Engineer: The target is a DUF3168 domain-containing protein from Sphingomonadaceae, possibly just one domain of it, and the design is a 65-residue minibinder.

Target sequence: MSAIHAAALDAQFNAPGSAAADYDDGLSVLPIRVILSQPDVLAGAGQQIVTATMIIDMRRSEVPSPAHSAVVRVGERDADGVLNVSASYQLVDEPLSDVEGLTWSCGAELIAP

Starting binder: DELLELLRTYAAGVRLYRRKAREHRGAGGSVYLIYRHFHHMYRRRYRYWLPIYRRYRAARARANN

What does the site look like?

Analyst: It spans a helical stretch of the target from Ile4 to Gln12, strands bearing Ile55, Asp57 and Ser105, and a loop from Asp93 to Glu100 that mixes acidic and hydrophobic side chains. The binder meets it with two helices. All structures and binding changes here are predictions, not measurements.

Engineer: In the first trial, how does Tyr10Asp/Tyr42Ala alter recognition of the target?

Analyst: Predicted recognition worsens greatly, so the starting design remains the current lead. Binder Tyr10 only grazes target Ala8 and Glu100, while binder Tyr42 hydrogen-bonds to Asp98 and Glu100 and rests against Val99. The variant has no reliable binding pose. Losing those bonds could be responsible, as could adding an acid near an acidic loop; the pair doesn't separate them.

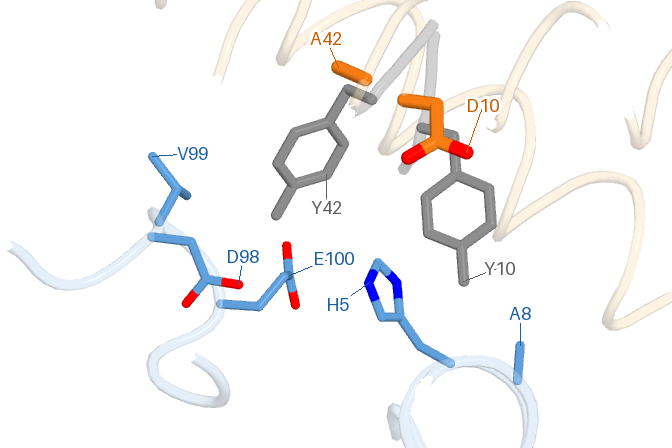
Tyr10Asp/Tyr42Ala near target Ala8, Asp98, Val99 and Glu100, with old side chains gray, new ones orange and target residues blue. Dashes in these pictures mark polar contacts in a single prediction; the discussion ignores those that don't recur across predictions.

Engineer: Should Glu2Lys be considered a downgrade from the current lead?

Analyst: No, it is a predicted upgrade and becomes the current lead. Either side chain, at the start of the binder's first helix, lies against target Ile4, and binder Leu6 loses its touch on that residue. The contacts don't explain the gain, though a positive charge may suit this acidic target.

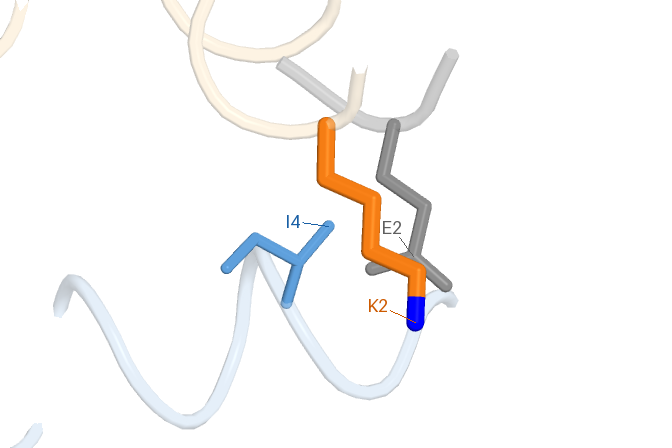
Glu2Lys beside target Ile4.

Engineer: Does the binder bind better with Trp49Tyr?

Analyst: No, it is predicted to bind far worse. Trp49, on the binder's second helix, covers target Ala8 and Ala11, and with tyrosine no dependable pose emerges. Alanines leave a shallow nonpolar surface, which the broad indole probably covers better than a smaller ring with a polar tip.

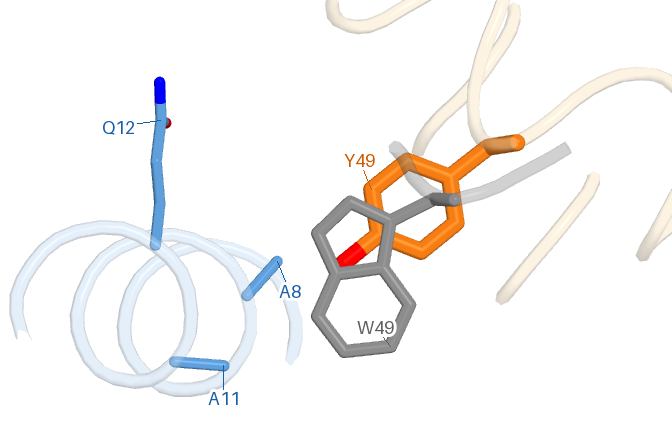
Trp49Tyr with target Ala8, Ala11 and Gln12.

Engineer: Where does Leu16Phe stand relative to the current lead?

Analyst: Behind it in predicted binding. Leu16, on the binder's first helix, nestles against target Val99, whereas phenylalanine keeps no consistent contact. Both are hydrophobic, so leucine's shape seems to matter.

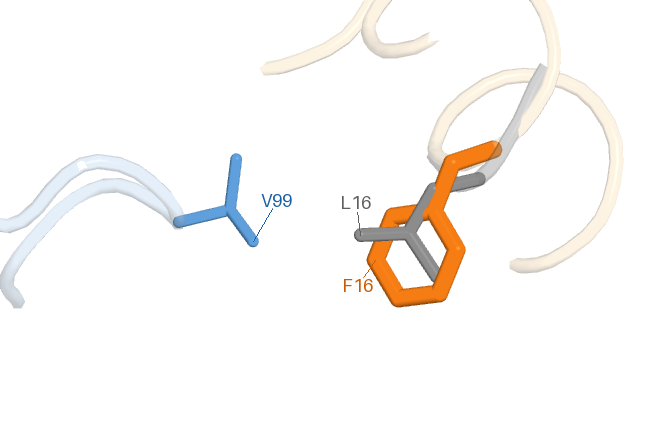
Leu16Phe beside target Val99.

Engineer: Before I put Leu6Met on the order sheet, does it hurt binding?

Analyst: Yes, predicted binding suffers. Binder Leu6 sits against target His5 and Ala8, and methionine keeps both while also reaching Ile4. Binder Ser30 and Ile34 gain contacts too, but binder Thr9 loses its hydrogen bond to His5. That loss, or methionine's greater flexibility, may outweigh the extra packing.

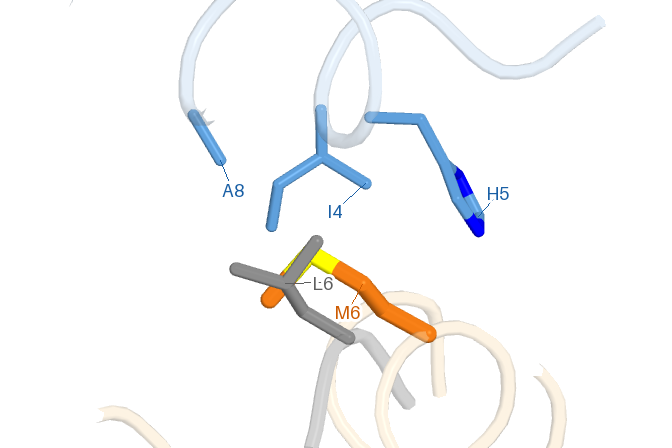
Leu6Met with target Ile4, His5 and Ala8.

Engineer: In which direction does binding move with Ala27Arg/Ser30Tyr?

Analyst: Sharply upward in the prediction, and both edits enter the current lead. Binder position 27 makes no lasting contact as either residue. Ser30, on the second helix, makes none either, but Tyr30 lies against target Asp93, Glu94 and Gly107 and hydrogen-bonds to the backbone of the last two. Binder Ile34 also gains contact with target Ile55 and Ser105. Tyrosine's reach is the likelier explanation, although a contribution from the arginine can't be excluded.

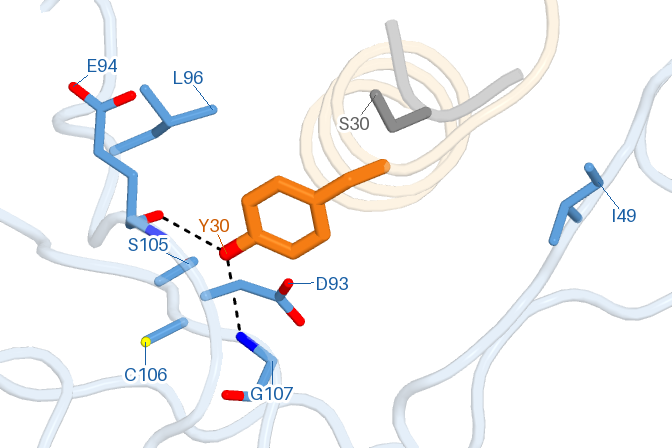
Ser30Tyr with target residues including Asp93, Glu94, Leu96 and Gly107.

Engineer: What does Leu16Pro/Ile34Leu do to recognition?

Analyst: It is predicted to worsen considerably. Proline gives up binder Leu16's contact with target Val99. At binder position 34, leucine keeps isoleucine's contacts with target Ile55 and Leu96 but loses Ser105. Proline lacks the backbone NH that a helix needs, making it a natural suspect, but either edit could contribute.

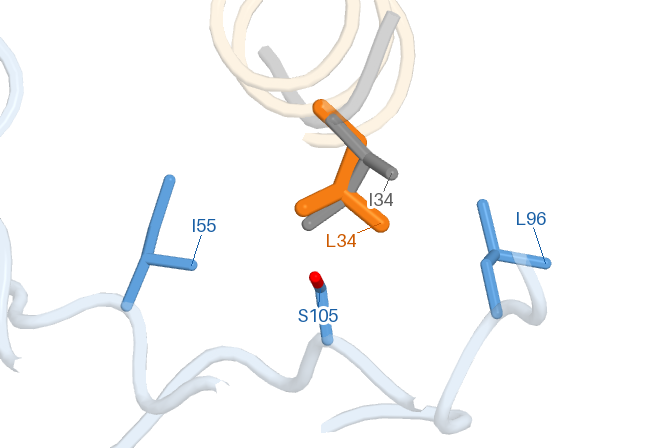
Ile34Leu with target Ile55, Leu96 and Ser105.

Engineer: Would Leu3His/Arg36Phe count as a downgrade?

Analyst: Yes, a predicted downgrade. Binder Leu3 has no stable contact at this point, and histidine only brushes target Ile4. On the second helix, Arg36 forms a salt bridge with target Asp40, while phenylalanine leans on target Leu42 and Ala43 instead. The new packing may not repay the lost charge pair, though the histidine's share is unknown.

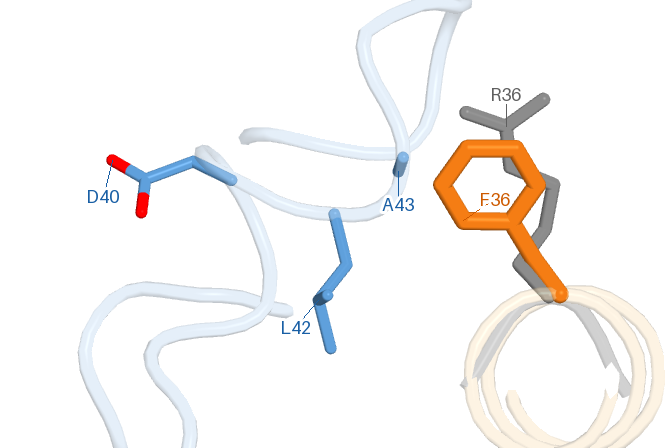
Arg36Phe with target Asp40, Leu42 and Ala43.

Engineer: Is binding any better with Asn65Gln?

Analyst: No, it is predicted to be about the same, and the current lead stays. This is the binder's last residue, in a loop, and neither amide engages the target.

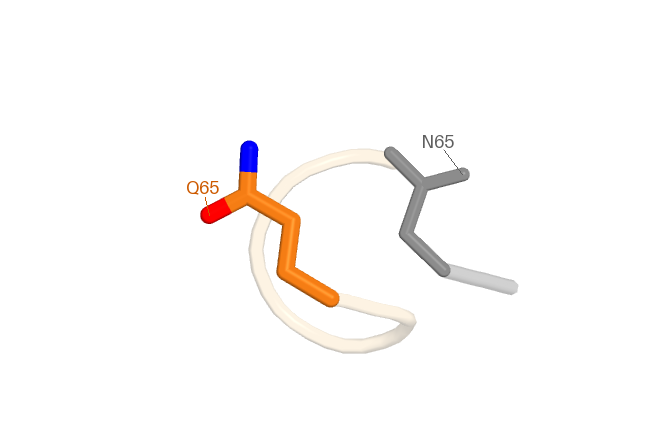
Asn65Gln, with no target residue close enough to be drawn.

Engineer: How does Thr9Phe place against the current lead?

Analyst: Ahead in predicted binding, so it becomes the current lead. Thr9, on the binder's first helix, hydrogen-bonds to target His5 and touches Glu100. Phenylalanine gives up the bond but contacts His5, Val99 and Glu100, spanning the target's helix and loop. Elsewhere, binder Tyr17 gains contact with target Asp98, binder Tyr48 meets Gln12, and binder Tyr42 shifts its Glu100 hydrogen bond to the backbone. The ring's wider coverage plausibly more than replaces the lost bond.

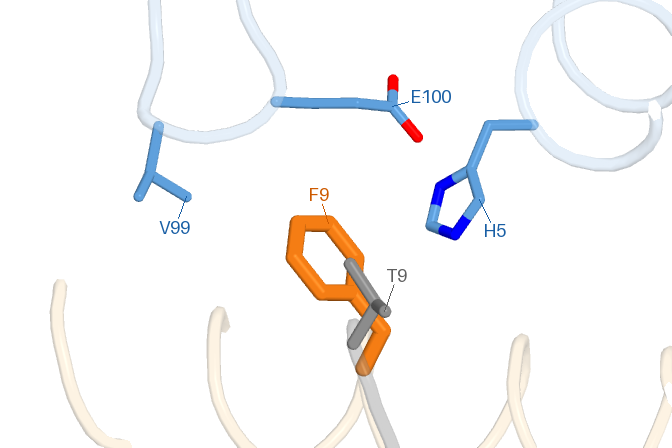
Thr9Phe with target His5, Val99 and Glu100.

Engineer: If I order Tyr17Ile/Arg44Thr, does binding suffer?

Analyst: Yes, badly, by the prediction. Binder Tyr17 lies against target Asp98 and Val99 and hydrogen-bonds to the Val99 backbone. Isoleucine has no hydroxyl and keeps only the packing on Val99. Binder Arg44 just skims target Ser37, and threonine loses even that. The missing hydrogen bond looks important, but the pair also removes a positive charge, so the cause remains open.

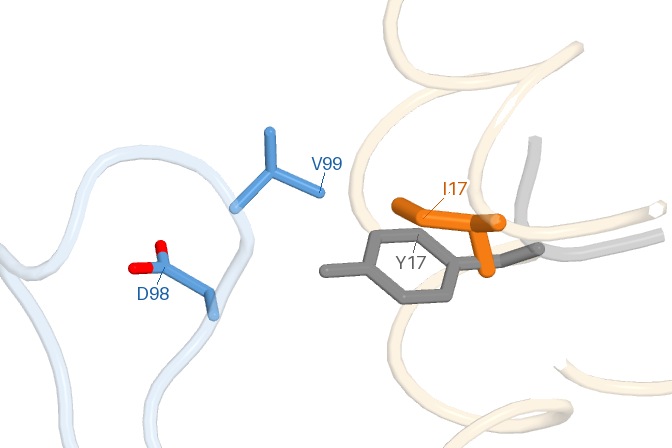
Tyr17Ile with target Asp98 and Val99.

Engineer: Which way does Tyr30Glu move binding?

Analyst: Steeply downward, as modelled. In the current lead, binder Tyr30 rests on target Asp93, Glu94 and Leu96 and bonds to the backbone of Glu94 and Gly107. Glutamate, like the original serine, holds no contact, and its charge may also be repelled by the nearby acids. This single edit supports the view that the tyrosine matters in its own right.

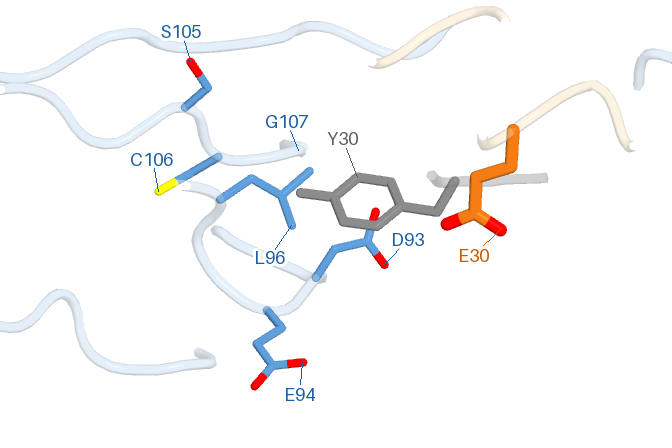
Tyr30Glu with target residues including Asp93, Glu94, Leu96 and Gly107.

Engineer: How does recognition change with Arg45Glu?

Analyst: Predicted recognition becomes far poorer. Arg45, on the binder's second helix, forms salt bridges with target Asp98 and Glu100 and a hydrogen bond to Thr103. Glutamate merely touches target Gln12, and binder Met41, Tyr48 and Trp49 also lose contacts. The arginine's charge pairing probably anchors this region, and an acid cannot supply it.

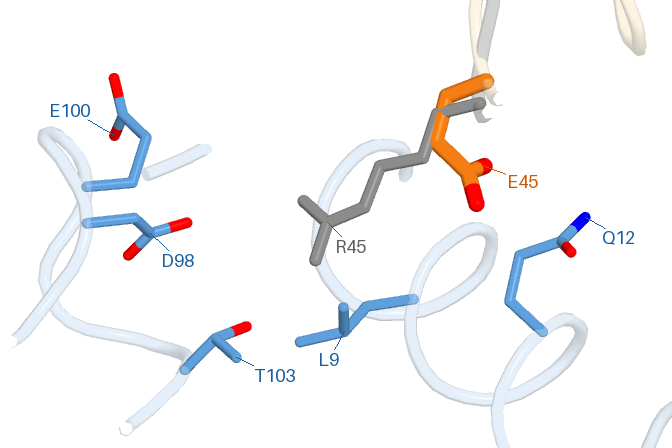
Arg45Glu with target Gln12, Asp98, Glu100 and Thr103.

Engineer: And is Arg45Pro a step down from the current lead?

Analyst: Yes, a large predicted step down. Proline makes no sustained contact, so the same salt bridges and hydrogen bond vanish, and binder Tyr17 and Tyr42 lose some of their hold on the acidic loop. Proline may also distort the helix, but what both replacements share is the loss of arginine's interactions.

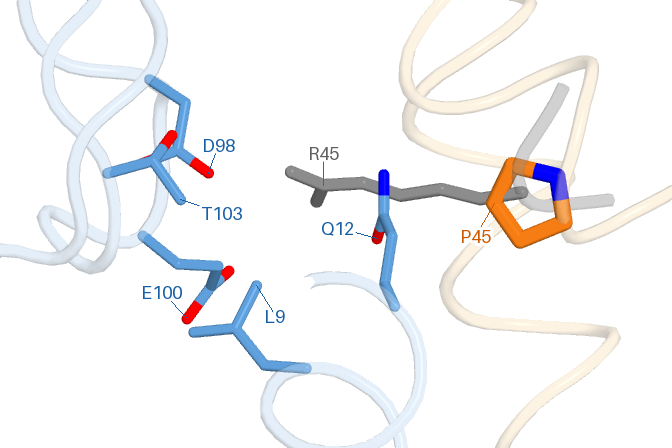
Arg45Pro with target Gln12, Asp98, Glu100 and Thr103.

Engineer: Does Lys20Leu make the binder bind better?

Analyst: No, computed binding is about the same, so the edit isn't kept. Neither side chain at this first-helix position engages the target. Evidently not every positive charge on the binder matters.

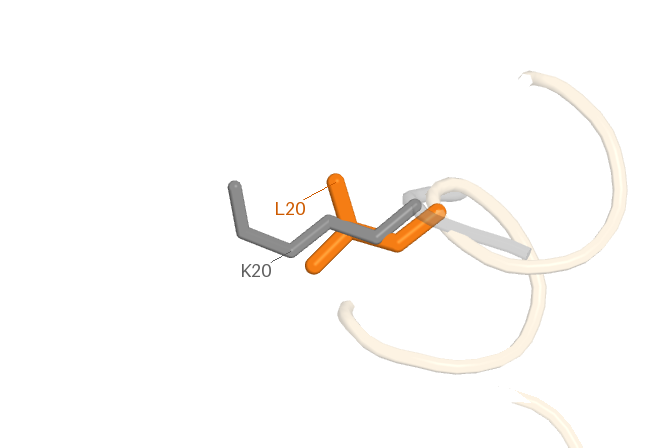
Lys20Leu, with no target residue near enough to be shown.

Engineer: Where does Glu5Asp stand?

Analyst: Level with the current lead in the prediction, and the lead is unchanged. The edit shortens an acid on the binder's first helix that has no regular target contact before or after. Binder Leu3 picks up target Ile4, with no evident benefit.

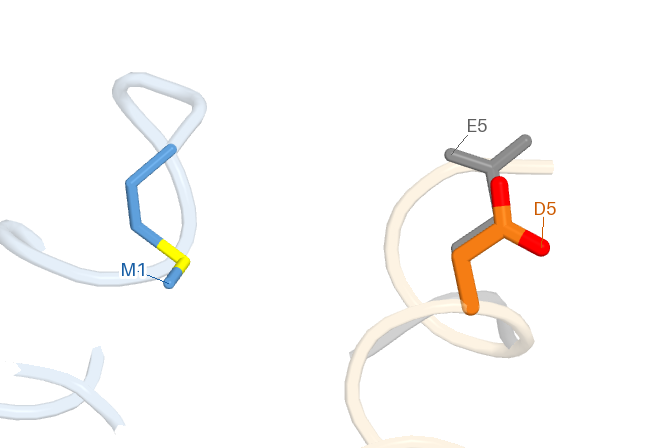
Glu5Asp near target Met1.

Engineer: Before Phe9Leu/Phe38Ile goes on the order sheet, does it harm binding?

Analyst: Yes, predicted binding suffers severely. Binder Phe9 covers target His5, Val99 and Glu100, while Phe38, on the second helix, covers Leu96, Ser97, Asp98 and Ser105. With both replaced, the binder has no credible pose. Smaller branched side chains may leave gaps where the flat rings lie, but the loss can't be assigned to either edit.

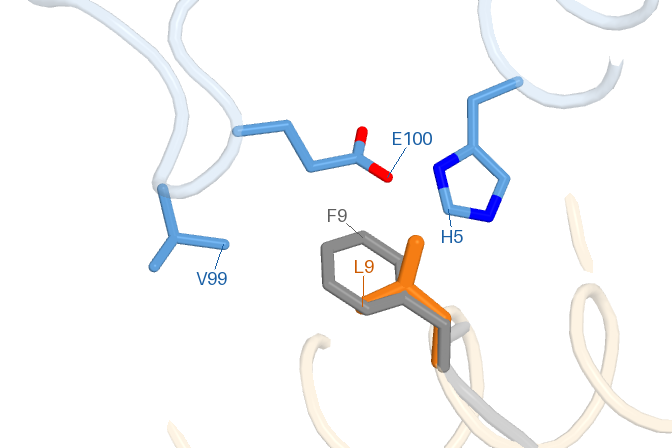
Phe9Leu with target His5, Val99 and Glu100.

Engineer: What is the direction of change for His37Phe?

Analyst: Strongly downward in predicted binding. His37, on the binder's second helix, sits against target Ile55 and hydrogen-bonds to Asp57. With phenylalanine, no trustworthy pose is found. Its ring cannot donate that bond, and may leave the aspartate covered without a polar partner.

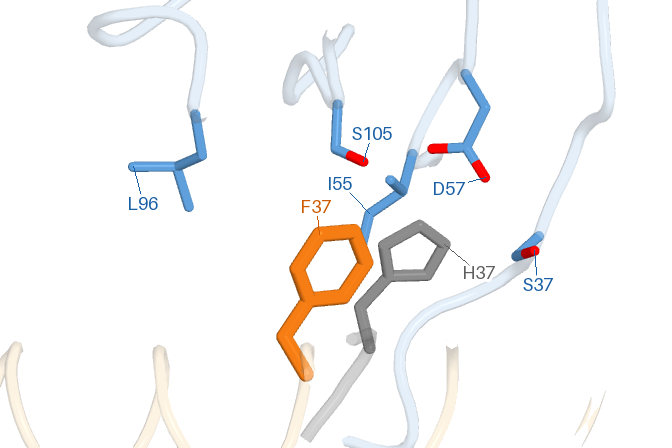
His37Phe with target residues including Ile55, Asp57 and Leu96.

Engineer: Which design comes out best overall?

Analyst: The one carrying Glu2Lys/Thr9Phe/Ala27Arg/Ser30Tyr. It is predicted to bind far better than the start, with a confidently modelled interface.

Final binder: DKLLELLRFYAAGVRLYRRKAREHRGRGGYVYLIYRHFHHMYRRRYRYWLPIYRRYRAARARANN

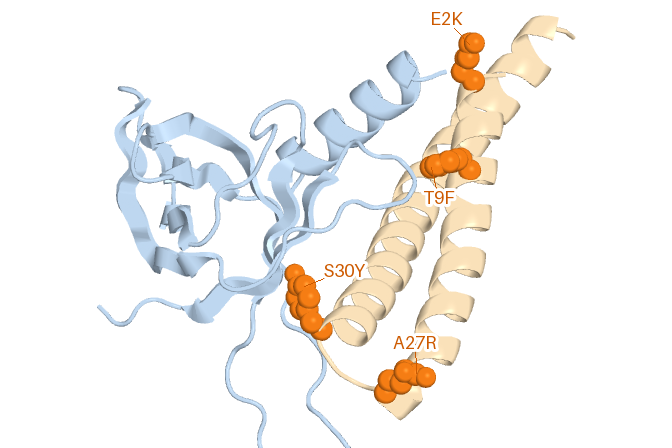
The final complex, with the target pale blue, the binder pale orange and side chains that differ from the start as orange spheres.

Engineer: So what does this target want from a binder?

Analyst: The predictions favor aromatic cover combined with well-placed polar partners. Single edits make the clearest case for binder Arg45 pairing with target Asp98 and Glu100, His37 bonding to Asp57, Tyr30 reaching the backbone of Glu94 and Gly107, and Trp49 covering Ala8 and Ala11. They also favor phenylalanine over threonine at binder position 9, leucine at 6 and 16, and lysine over glutamate at 2.

Binder Tyr17, Phe38 and Tyr42 on the acidic loop, Ile34 against target Leu96 and Arg36 against target Asp40 look worth keeping, though their evidence comes from paired edits. Binder positions 5, 20 and 65 tolerate the substitutions tried.

The predictions argue against acids facing the acidic loop, prolines in the helices, smaller replacements for the interface aromatics, and purely hydrophobic side chains where the target's acids need a polar partner.